The binder covers a mostly helical surface on the Fido domain-containing protein from Deinococcus arcticus. Greasy leucine and phenylalanine side chains form the middle of this surface, histidines lie among them, and arginines and aspartates supply charge around them. Fido domains are best known for transferring AMP onto other proteins.

Target sequence: MGDESPRGKNDAPEQVPATTQALLLLHHQLFDAPPATLQVSDLQAWHAVLGAALGIRAGAWRTGDVTFGSYYGLPPSEIDAAVHATYAHANEHLDYLSYLPDAADRLEGVVMVSAYVHARLIRIHPFEDGNGRTARLVLTGQFLTAGFDPPNLSRLSRDVYLSALNRYNHLGTDDLYCPALDPLKKVILDLL

Starting binder: MKLSLSYDPKTNKMILRYERDRGGVIEKDKVIFDADPDPDTGLTQEEYVTNQLVVDMTKIKKQ

Co-folded model of the target and the binder:
């Protein structure tokens, strides 16, 4: 009688699936010590943890083409330069935001930069798999670094999110002020 | 970090238990949430579970 547990548990706790455990670990690390700036080495290290749990080429850029929806990711030879350029643009703007005295202005800027980074990482699609989960992890980290609550991704509407991503996938440029980012900025704002 | 995930069929809820190290003190916390996410979520199932942790940790950090 005293040993009965929900969900068919009898004598041992149910093990957390490997990918869930990887994401829980990574989010716990982000809350404990969010990186001060965007680092490509952190992106690869985080994917190394998730990708190992997925059983794929982990923590290293893909060597073959990938598709997502009706789009191809960037050619593998272009991935490294594109990710570094994205992070350089974002870090430059985040540094500027750190000097703004008004928290509301800083938050608006973080929404803009995080939408840019997120859309770029999805468009580049740097890994064999796990690009969405890794990009959402990066998004969460950017808010934590800036001292804000992260967007509540449990409220993310799939159709609205994919539509916003596809607007950028179709029309987006490597410009932080690109208007094609506007739907994704709204998605992020609505989750705050 | 020690964690476990269990399911209660009587309530159709999941229970995530985890430990935090707060200045050398191990704190045990739990989050109880619906086993079935909203059908139109943009998250994978493991992200739905993970985000319950994120929300809980966000609330604790504010305190």
């Amino acid at each position: 009688m005293g040993d009965e547990s929900p969900r068919g548990k009898n004598d041992a706790p149910e093990q957390v699936p490997a990918t869930t455990q990887a994401l829980l670990l990574l989010h716990h690390q982000l809350f404990d010590a969010p990186p001060a700036t965007l680092q490509v080495s952190d992106l690869q290290a985080w994917h190394a943890v998730l990708g190992a749990a997925l059983g794929i080429r982990a923590g290293a850029w893909r060597t073959g083409d990938v598709t997502f929806g009706s789009y191809y990711g960037l050619p593998p030879s272009e991935i490294d330069a594109a990710v570094h350029a994205t992070y350089a643009h974002a870090n430059e703007h985040l540094d500027y935001l750190s000097y703004l005295p008004d928290a509301a202005d800083r938050l608006e800027g973080v929404v803009m930069v995080s939408a840019y980074v997120h859309a770029r990482l999805i468009r580049i699609h740097p890994f064999e798999d796990g690009n969405g989960r890794t990009a959402r992890l990066v998004l969460t980290g950017q808010f934590l670094t800036a001292g804000f609550d992260p967007p509540n991704l449990s409220r993310l509407s799939r159709d609205v999110y994919l539509s916003a991503l596809n607007r950028y996938n179709h029309l987006g440029t490597d410009d932080l002020y690109c208007p094609a980012l506007d739907p994704l900025k709204k998605v992020i704002l609505d989750l705050l | 970090m020690k964690l476990s995930l269990s399911y209660d069929p009587k309530t159709n809820k999941m229970i995530l238990r985890y430990e935090r190290d707060r200045g050398g003190v191990i704190e045990k916390d739990k989050v109880i949430f619906d086993a079935d996410p909203d059908p139109d979520t943009g998250l994978t199932q493991e992200e739905y579970v993970t985000n319950q942790l994120v929300v809980d940790m966000t609330k604790i950090k504010k305190q």

The starting binder is a 63-residue miniprotein. Its first strand and long helix lie over the target's Leu23, Leu24, His27, His28 and Phe31. Binder Glu46 and Glu47 form salt bridges with target Arg133 and Arg136, binder Lys62 pairs with target Asp149, and the loop at binder residues 40 to 43 runs along target residues 153 to 158. Every structure here is a model, and every effect on binding is a computed estimate that no experiment has yet tested.

Round 1: p.Glu47Tyr

The p.Glu47Tyr variant of this binder is predicted to be a far weaker binder than the best design so far, which stays unchanged. Glu47 sits on the helix, where it lies against target Arg133 and Arg136 and forms a salt bridge with Arg136. With tyrosine the model finds no dependable placement for the binder. A likely reason is charge: tyrosine is neutral and cannot replace the salt bridge.

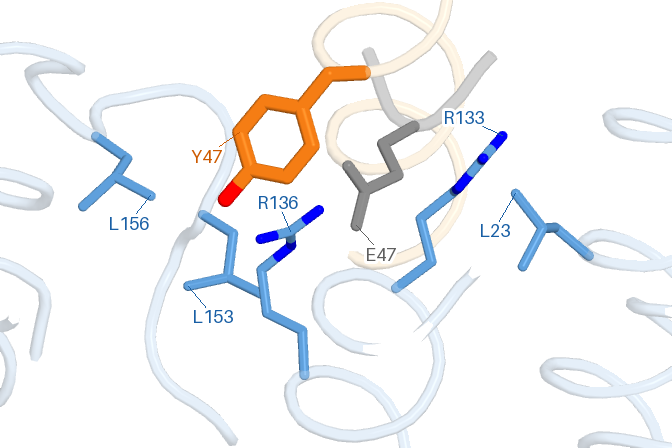
Close-up of p.Glu47Tyr, with the old side chain in gray, the new one in orange and target residues, including Arg133 and Arg136, in blue. Throughout, dashed lines are the polar contacts of just the one model drawn; some don't hold up in repeat predictions, and the text doesn't count them.

Round 2: p.Pro9Ile and p.Glu47Ala

Together, p.Pro9Ile and p.Glu47Ala in the binder are expected to lower affinity for the target greatly, so the best design so far is kept. Pro9, in a loop, has no steady contact with the target, while Glu47 holds the salt bridge to target Arg136. The variant has no reliable modeled pose. Loss of the negative charge at 47 probably contributes, though the pair does not separate the two effects.

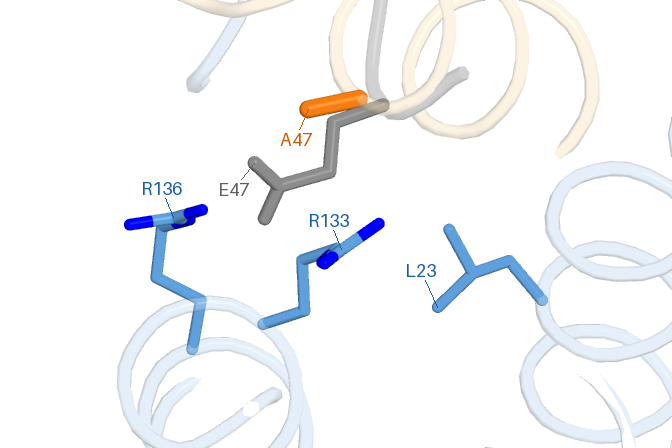
Close-up of p.Glu47Ala near target Leu23, Arg133 and Arg136.

Round 3: p.Glu47Ala and p.Val49Ile

p.Glu47Ala and p.Val49Ile, applied to this binder, yield a much looser predicted binder of the target, and neither is carried forward. Val49, on the helix, rests against target Thr20; isoleucine is only slightly larger and equally nonpolar. Alanine at 47 again removes the partner of target Arg136. The model cannot place this variant with confidence, and the missing charge is the more plausible cause, but the pair leaves that unproven.

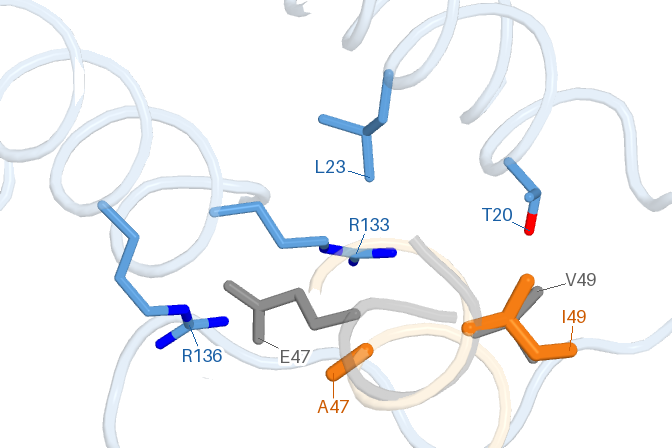
Close-up of p.Glu47Ala and p.Val49Ile near target Thr20, Leu23, Arg133 and Arg136.

Round 4: p.Leu3Met and p.Leu53Phe

Given p.Leu3Met and p.Leu53Phe, the variant is expected to surpass the best design so far in binding the target, and it takes that place. On the first strand, Leu3 touches target Val16 and Leu24; Met3 keeps only Leu24. On the helix, Leu53 touches target Leu24, whereas Phe53 reaches His27 and His28 as well. Binder Met57 loses its contact with His28. The larger aromatic ring may explain the wider contact at 53, but the gain belongs to the pair.

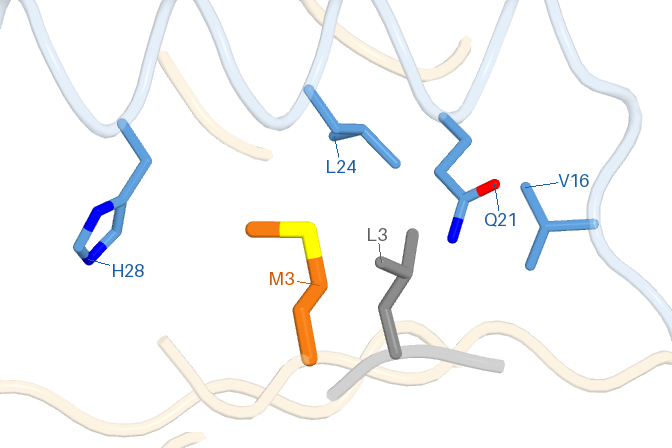
Close-up of p.Leu3Met near target Val16, Gln21, Leu24 and His28.

Round 5: p.Tyr7Phe and p.Val54Lys

The variant of this binder with p.Tyr7Phe and p.Val54Lys is predicted to be far weaker than the best design so far, which stands. Tyr7, on the first strand, lies against target Pro6 and Arg7. Val54, on the helix, sits against target His27 and Phe31. No trustworthy pose emerges for the variant. Lysine's charge seems poorly suited to the space beside Phe31, although the change at Tyr7 may also matter.

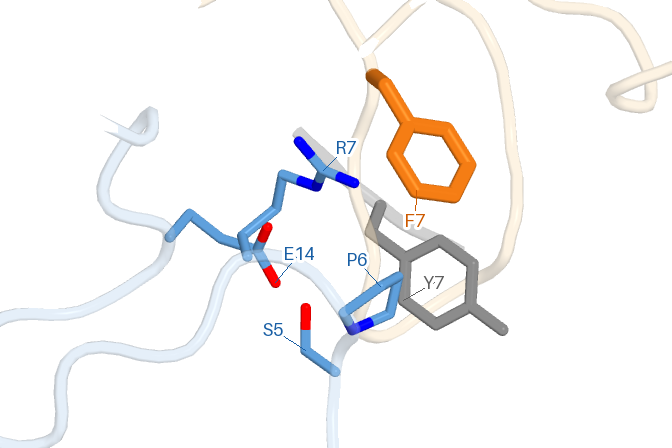
Close-up of p.Tyr7Phe, the variant laid onto the earlier design's pose, near target Pro6 and Arg7.

Round 6: p.Thr41Glu and p.Leu43Ile

Together, p.Thr41Glu and p.Leu43Ile in the binder are expected to lower affinity for the target, so the best design so far is retained. In the loop, Thr41 touches target Ser154 and Leu43 touches target Leu153; their replacements hold no steady contact. The pose shifts, and the backbone hydrogen bond between binder Asp40 and target Arg158 disappears. Binder Glu46 gains a hydrogen bond to target Thr19, but Glu47 no longer lies against Arg133. The loosened loop fits the prediction, without showing which replacement is responsible.

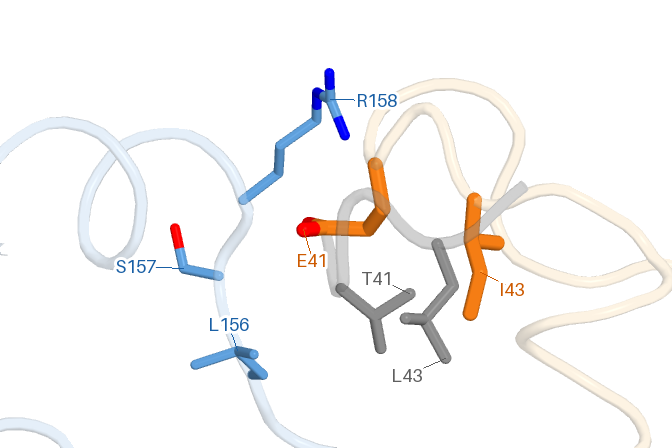
Close-up of p.Thr41Glu and p.Leu43Ile, the old binder laid onto the new pose, near target Leu156, Ser157 and Arg158.

Round 7: p.Leu43Ser

p.Leu43Ser, applied to this binder, yields a much looser predicted binder of the target, and the replacement is dropped. Leu43 is the loop residue that rests against target Leu153. With serine there, the model no longer settles on a dependable pose. Serine is small and polar, so it probably cannot supply the nonpolar contact that leucine makes.

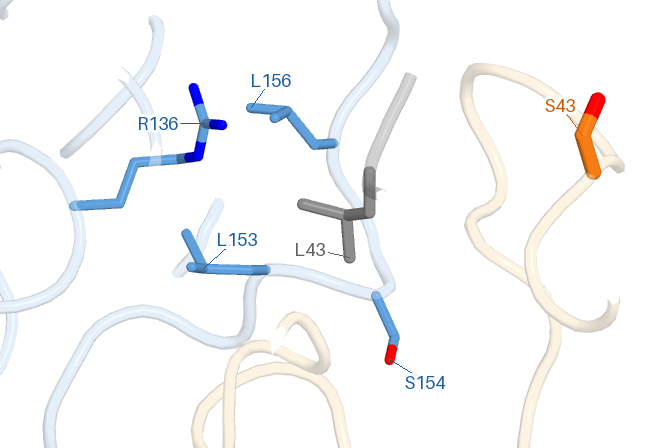
Close-up of p.Leu43Ser, the variant laid onto the earlier design's pose, near target Leu153, Ser154 and Leu156.

Round 8: p.Glu47Ser

Given p.Glu47Ser, the variant is expected to fall far short of the best design so far in binding the target, and that design remains. Glu47 still touches target Arg133 and Arg136 and pairs with Arg136. Serine is polar but uncharged, so it presumably cannot stand in for the salt bridge. The model offers no reliable placement from which to read new contacts.

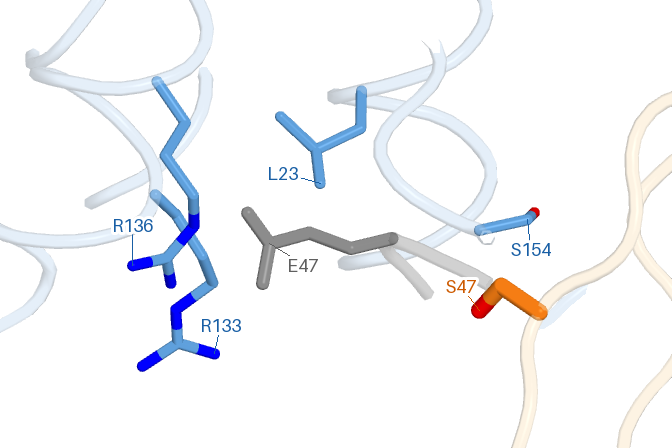
Close-up of p.Glu47Ser, the variant laid onto the earlier design's pose, near target Arg133 and Arg136.

Round 9: p.Met1Gln

The p.Met1Gln variant of this binder is predicted to be far weaker than the best design so far, which is unchanged. Met1, at the start of the chain, lies against target His28. Glutamine is more polar and may suit that packing less well. Even so, one lost contact hardly accounts for so large a predicted drop, or for the absence of a dependable pose.

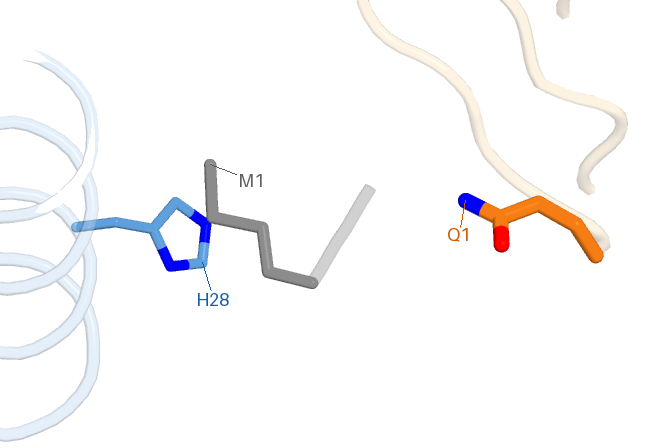
Close-up of p.Met1Gln, the variant laid onto the earlier design's pose, near target His28.

Round 10: p.Asp40Tyr and p.Gly42Ala

Together, p.Asp40Tyr and p.Gly42Ala in the binder are expected to lower affinity for the target greatly, and neither is kept. Both positions lie in the loop beside target Arg158: the backbone of Asp40 hydrogen-bonds with the backbone of Arg158, and Gly42 makes only light contact with it. The variant has no confidently modeled pose. Both replacements add bulk, which may disturb this close backbone approach, but their effects cannot be separated.

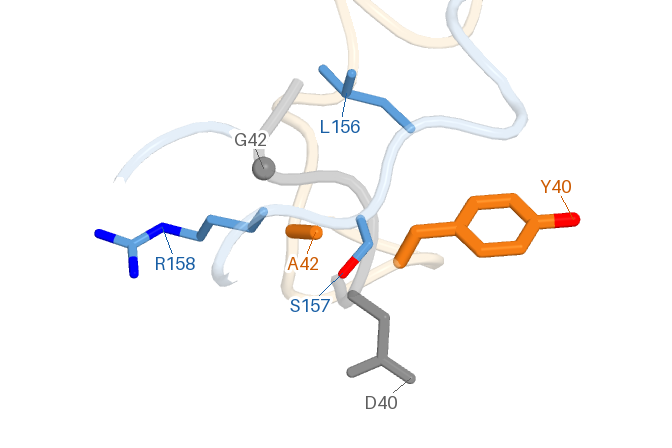
Close-up of p.Asp40Tyr and p.Gly42Ala, the variant laid onto the earlier design's pose, near target Leu156, Ser157 and Arg158.

Round 11: p.Val54Trp

p.Val54Trp, applied to this binder, yields a much looser predicted binder of the target, so valine stays in the best design so far. Val54 touches target His27 and Phe31; Trp54 keeps only Phe31. Its neighbors suffer too: binder Phe53 loses His27 and His28, and binder Met57 loses Phe31. Tryptophan is probably too large for this part of the interface.

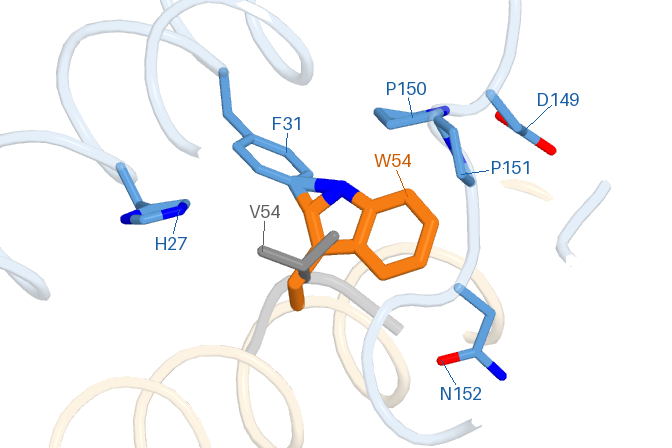
Close-up of p.Val54Trp near target His27, Phe31 and Pro150.

Round 12: p.Lys61Tyr

Given p.Lys61Tyr, the variant is expected to surpass the best design so far in binding the target, and it becomes the new best. Near the end of the helix, Lys61 only grazes target Leu144. Tyr61 lies against target Phe31 and Asp32 and hydrogen-bonds to Asp32. Tyrosine's mix of aromatic ring and polar hydroxyl plausibly suits this pair of neighbors. In the loop, the backbone hydrogen bond with Arg158 passes from binder Asp40 to Thr41, and binder Leu43 moves from Leu153 to Ser154.

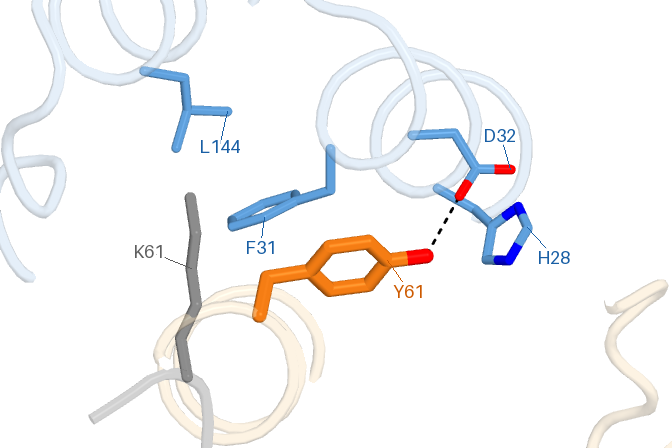
Close-up of p.Lys61Tyr near target Phe31, Asp32 and Leu144.

Round 13: p.Thr44Glu and p.Gln45Asn

The variant of this binder with p.Thr44Glu and p.Gln45Asn is predicted to be far weaker than the best design so far, which is retained. Thr44 has no steady target contact, yet Glu44 lies against target Arg133. Gln45 touches target Pro6, and Asn45 does not. The loop also exchanges contacts: Asp40 and Gly42 gain backbone hydrogen bonds with Arg158 and Leu156, while Thr41 loses its own with Arg158. These mixed changes do not explain so large a predicted loss.

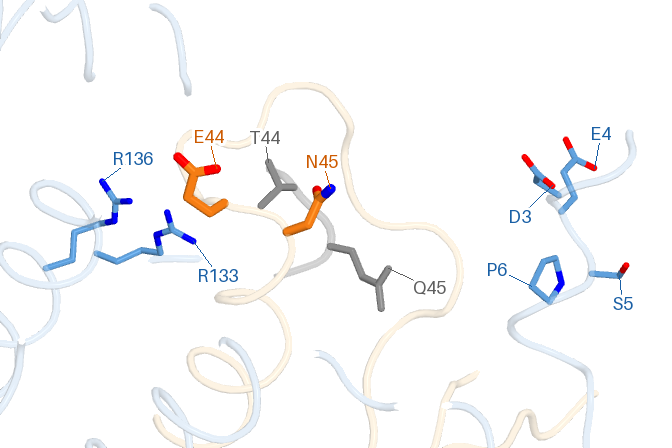
Close-up of p.Thr44Glu and p.Gln45Asn near target Pro6, Arg133 and Arg136.

Round 14: p.Asn51Gly and p.Met57Ile

Together, p.Asn51Gly and p.Met57Ile in the binder are expected to raise affinity for the target, and both are carried forward. Asn51, on the helix, hydrogen-bonds to the backbone of target Leu153; Gly51 gives that up and has only faint contact with Asn152 and Ser154. Ile57 keeps Met57's contact with target Phe31 and adds His28. Elsewhere, binder Tyr48 now touches Ser154 and binder Gln52 hydrogen-bonds to it. These gains may outweigh the lost bond, but the pair shares the credit.

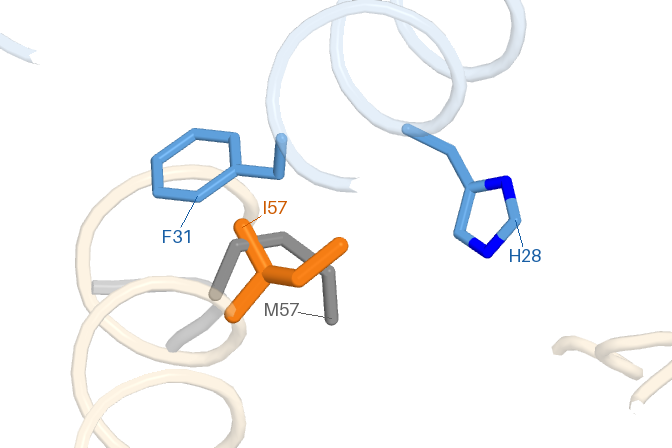
Close-up of p.Met57Ile near target His28 and Phe31.

Round 15: p.Tyr7Ala and p.Arg20Glu

p.Tyr7Ala and p.Arg20Glu, applied to this binder, yield a much looser predicted binder of the target, and the best design so far holds. Tyr7 and Ala7 alike have only slight contact with target Asn10. On the second strand, Arg20 lies against target His28, while Glu20 hydrogen-bonds to it. Binder Phe53 regains His28, and binder Thr41 loses Leu156. Nothing in these contacts accounts for the size of the predicted drop.

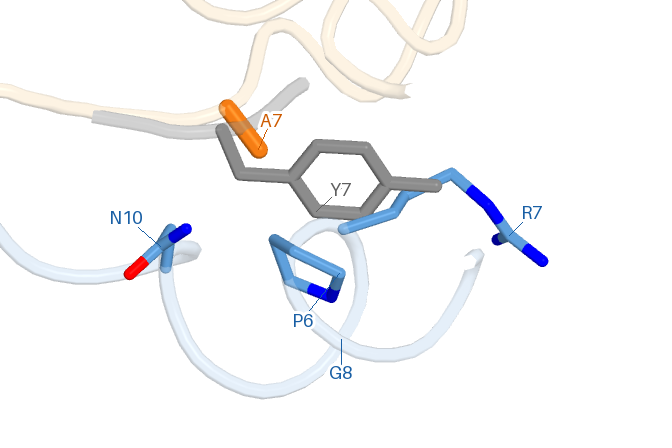
Close-up of p.Tyr7Ala near target Pro6, Arg7 and Asn10.

Round 16: p.Phe53Leu

Given p.Phe53Leu, the variant is expected to surpass the best design so far in binding the target, and it takes over. This restores the starting residue in altered surroundings. Phe53 touches target Leu24 and His27; Leu53 keeps Leu24 alone. The pose shifts, however: binder Met1 trades its side-chain packing for a backbone hydrogen bond to His28, Met3 now meets His28, and Leu5 meets Val16. The smaller side chain may permit this resettling, so the best residue at 53 seems to depend on its neighbors.

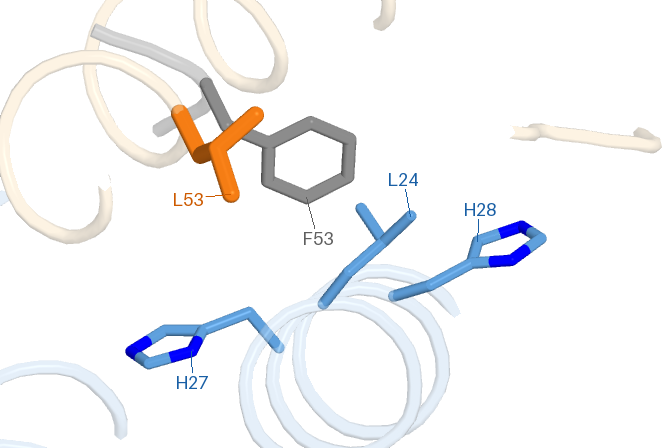
Close-up of p.Phe53Leu near target Leu24, His27 and His28.

Round 17: p.Thr50Ile and p.Val54Glu

The variant of this binder with p.Thr50Ile and p.Val54Glu is predicted to be weaker than the best design so far, which is kept. Thr50 and Ile50 both touch target Leu23. Val54 touches target His27, Phe31 and Pro150; Glu54 instead contacts and hydrogen-bonds to His27 and Thr140. Binder Tyr61 loses its hydrogen bond to Asp32. A charged side chain probably suits the nonpolar surroundings of 54 poorly, although the replacements came together.

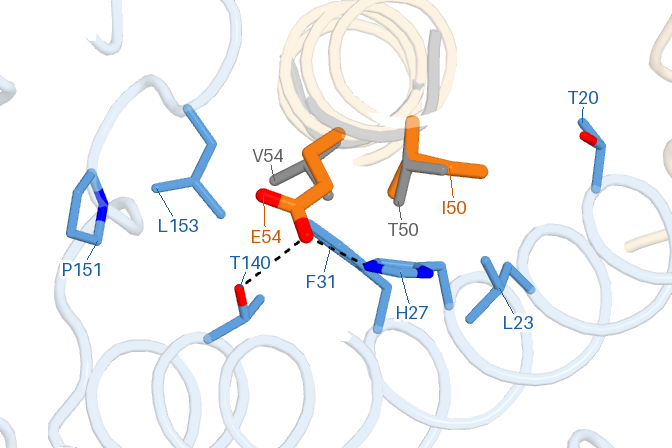
Close-up of p.Thr50Ile and p.Val54Glu near target Leu23, His27, Phe31 and Thr140.

Round 18: p.Leu5Thr and p.Tyr48Ser

Together, p.Leu5Thr and p.Tyr48Ser in the binder are expected to lower affinity for the target greatly, so neither is adopted. Leu5, on the first strand, lies against target Val16, and its backbone hydrogen-bonds to Gln21. Tyr48, on the helix, touches target Ser154. The model finds no reliable pose for the variant. Both replacements shorten a side chain that meets the target, which may weaken the packing, but the pair does not show which matters more.

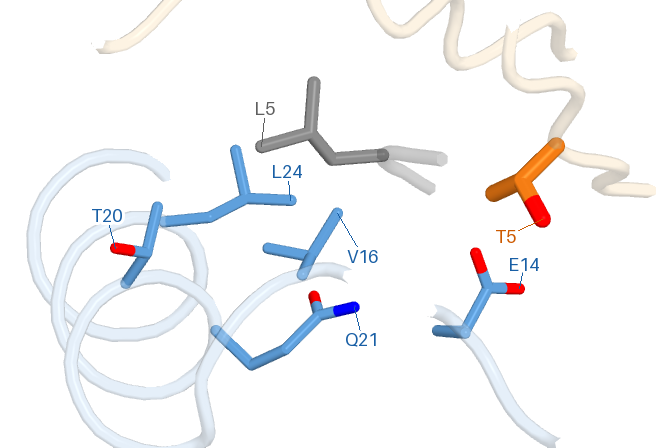
Close-up of p.Leu5Thr, the variant laid onto the earlier design's pose, near target Val16, Gln21 and Leu24.

The design from round 16 is the overall best, and it is predicted to bind far more strongly than the starting binder. It differs from the start by p.Leu3Met, p.Asn51Gly, p.Met57Ile and p.Lys61Tyr.

Final binder: MKMSLSYDPKTNKMILRYERDRGGVIEKDKVIFDADPDPDTGLTQEEYVTGQLVVDITKIYKQ

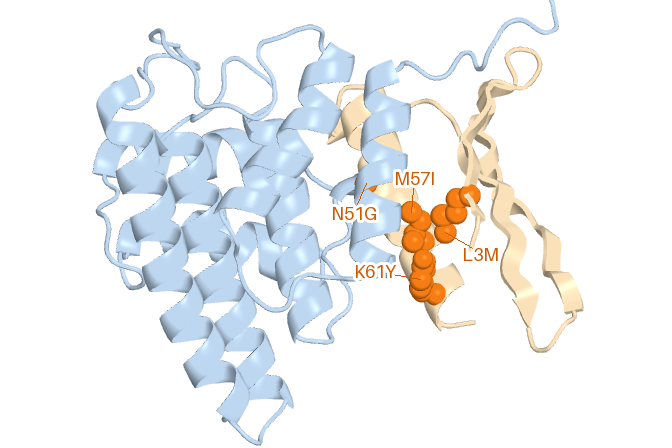
The whole final complex, with the target in pale blue, the binder in pale orange and the side chains that differ from the start as orange spheres.

What this target wants from a binder, as far as the predictions show, is a helix with acid at one end of the contact and compact nonpolar residues along the middle. They favor glutamate at 47 most consistently: tyrosine and serine fail alone, and alanine fails in two pairs. Its partner is target Arg136 at first and Arg158 in the final model, so the negative charge appears to matter more than one fixed pairing. Glu46, bridging to Arg133, fits the same pattern but is never varied.

At 54, the predictions favor valine against His27, Phe31 and Pro150. Tryptophan fares badly alone, and lysine and glutamate do so in pairs. At 53, leucine is favored in the final setting, although phenylalanine arrives with an earlier gain. Isoleucine at 57 is promising, but it shares its credit with glycine at 51. Tyrosine at 61 has clearer support, meeting both Phe31 and Asp32.

In the loop, leucine at 43 is favored over serine, and probably over isoleucine, which was tried only alongside another change. The backbone contact with Arg158 seems worth protecting from bulk at 40 and 42, though those positions were changed only together. Methionine at 1 is favored over glutamine for reasons the contacts leave partly open. Above all, the predictions advise against neutralizing Glu47, placing charge or great bulk at 54, or putting a small polar residue at 43.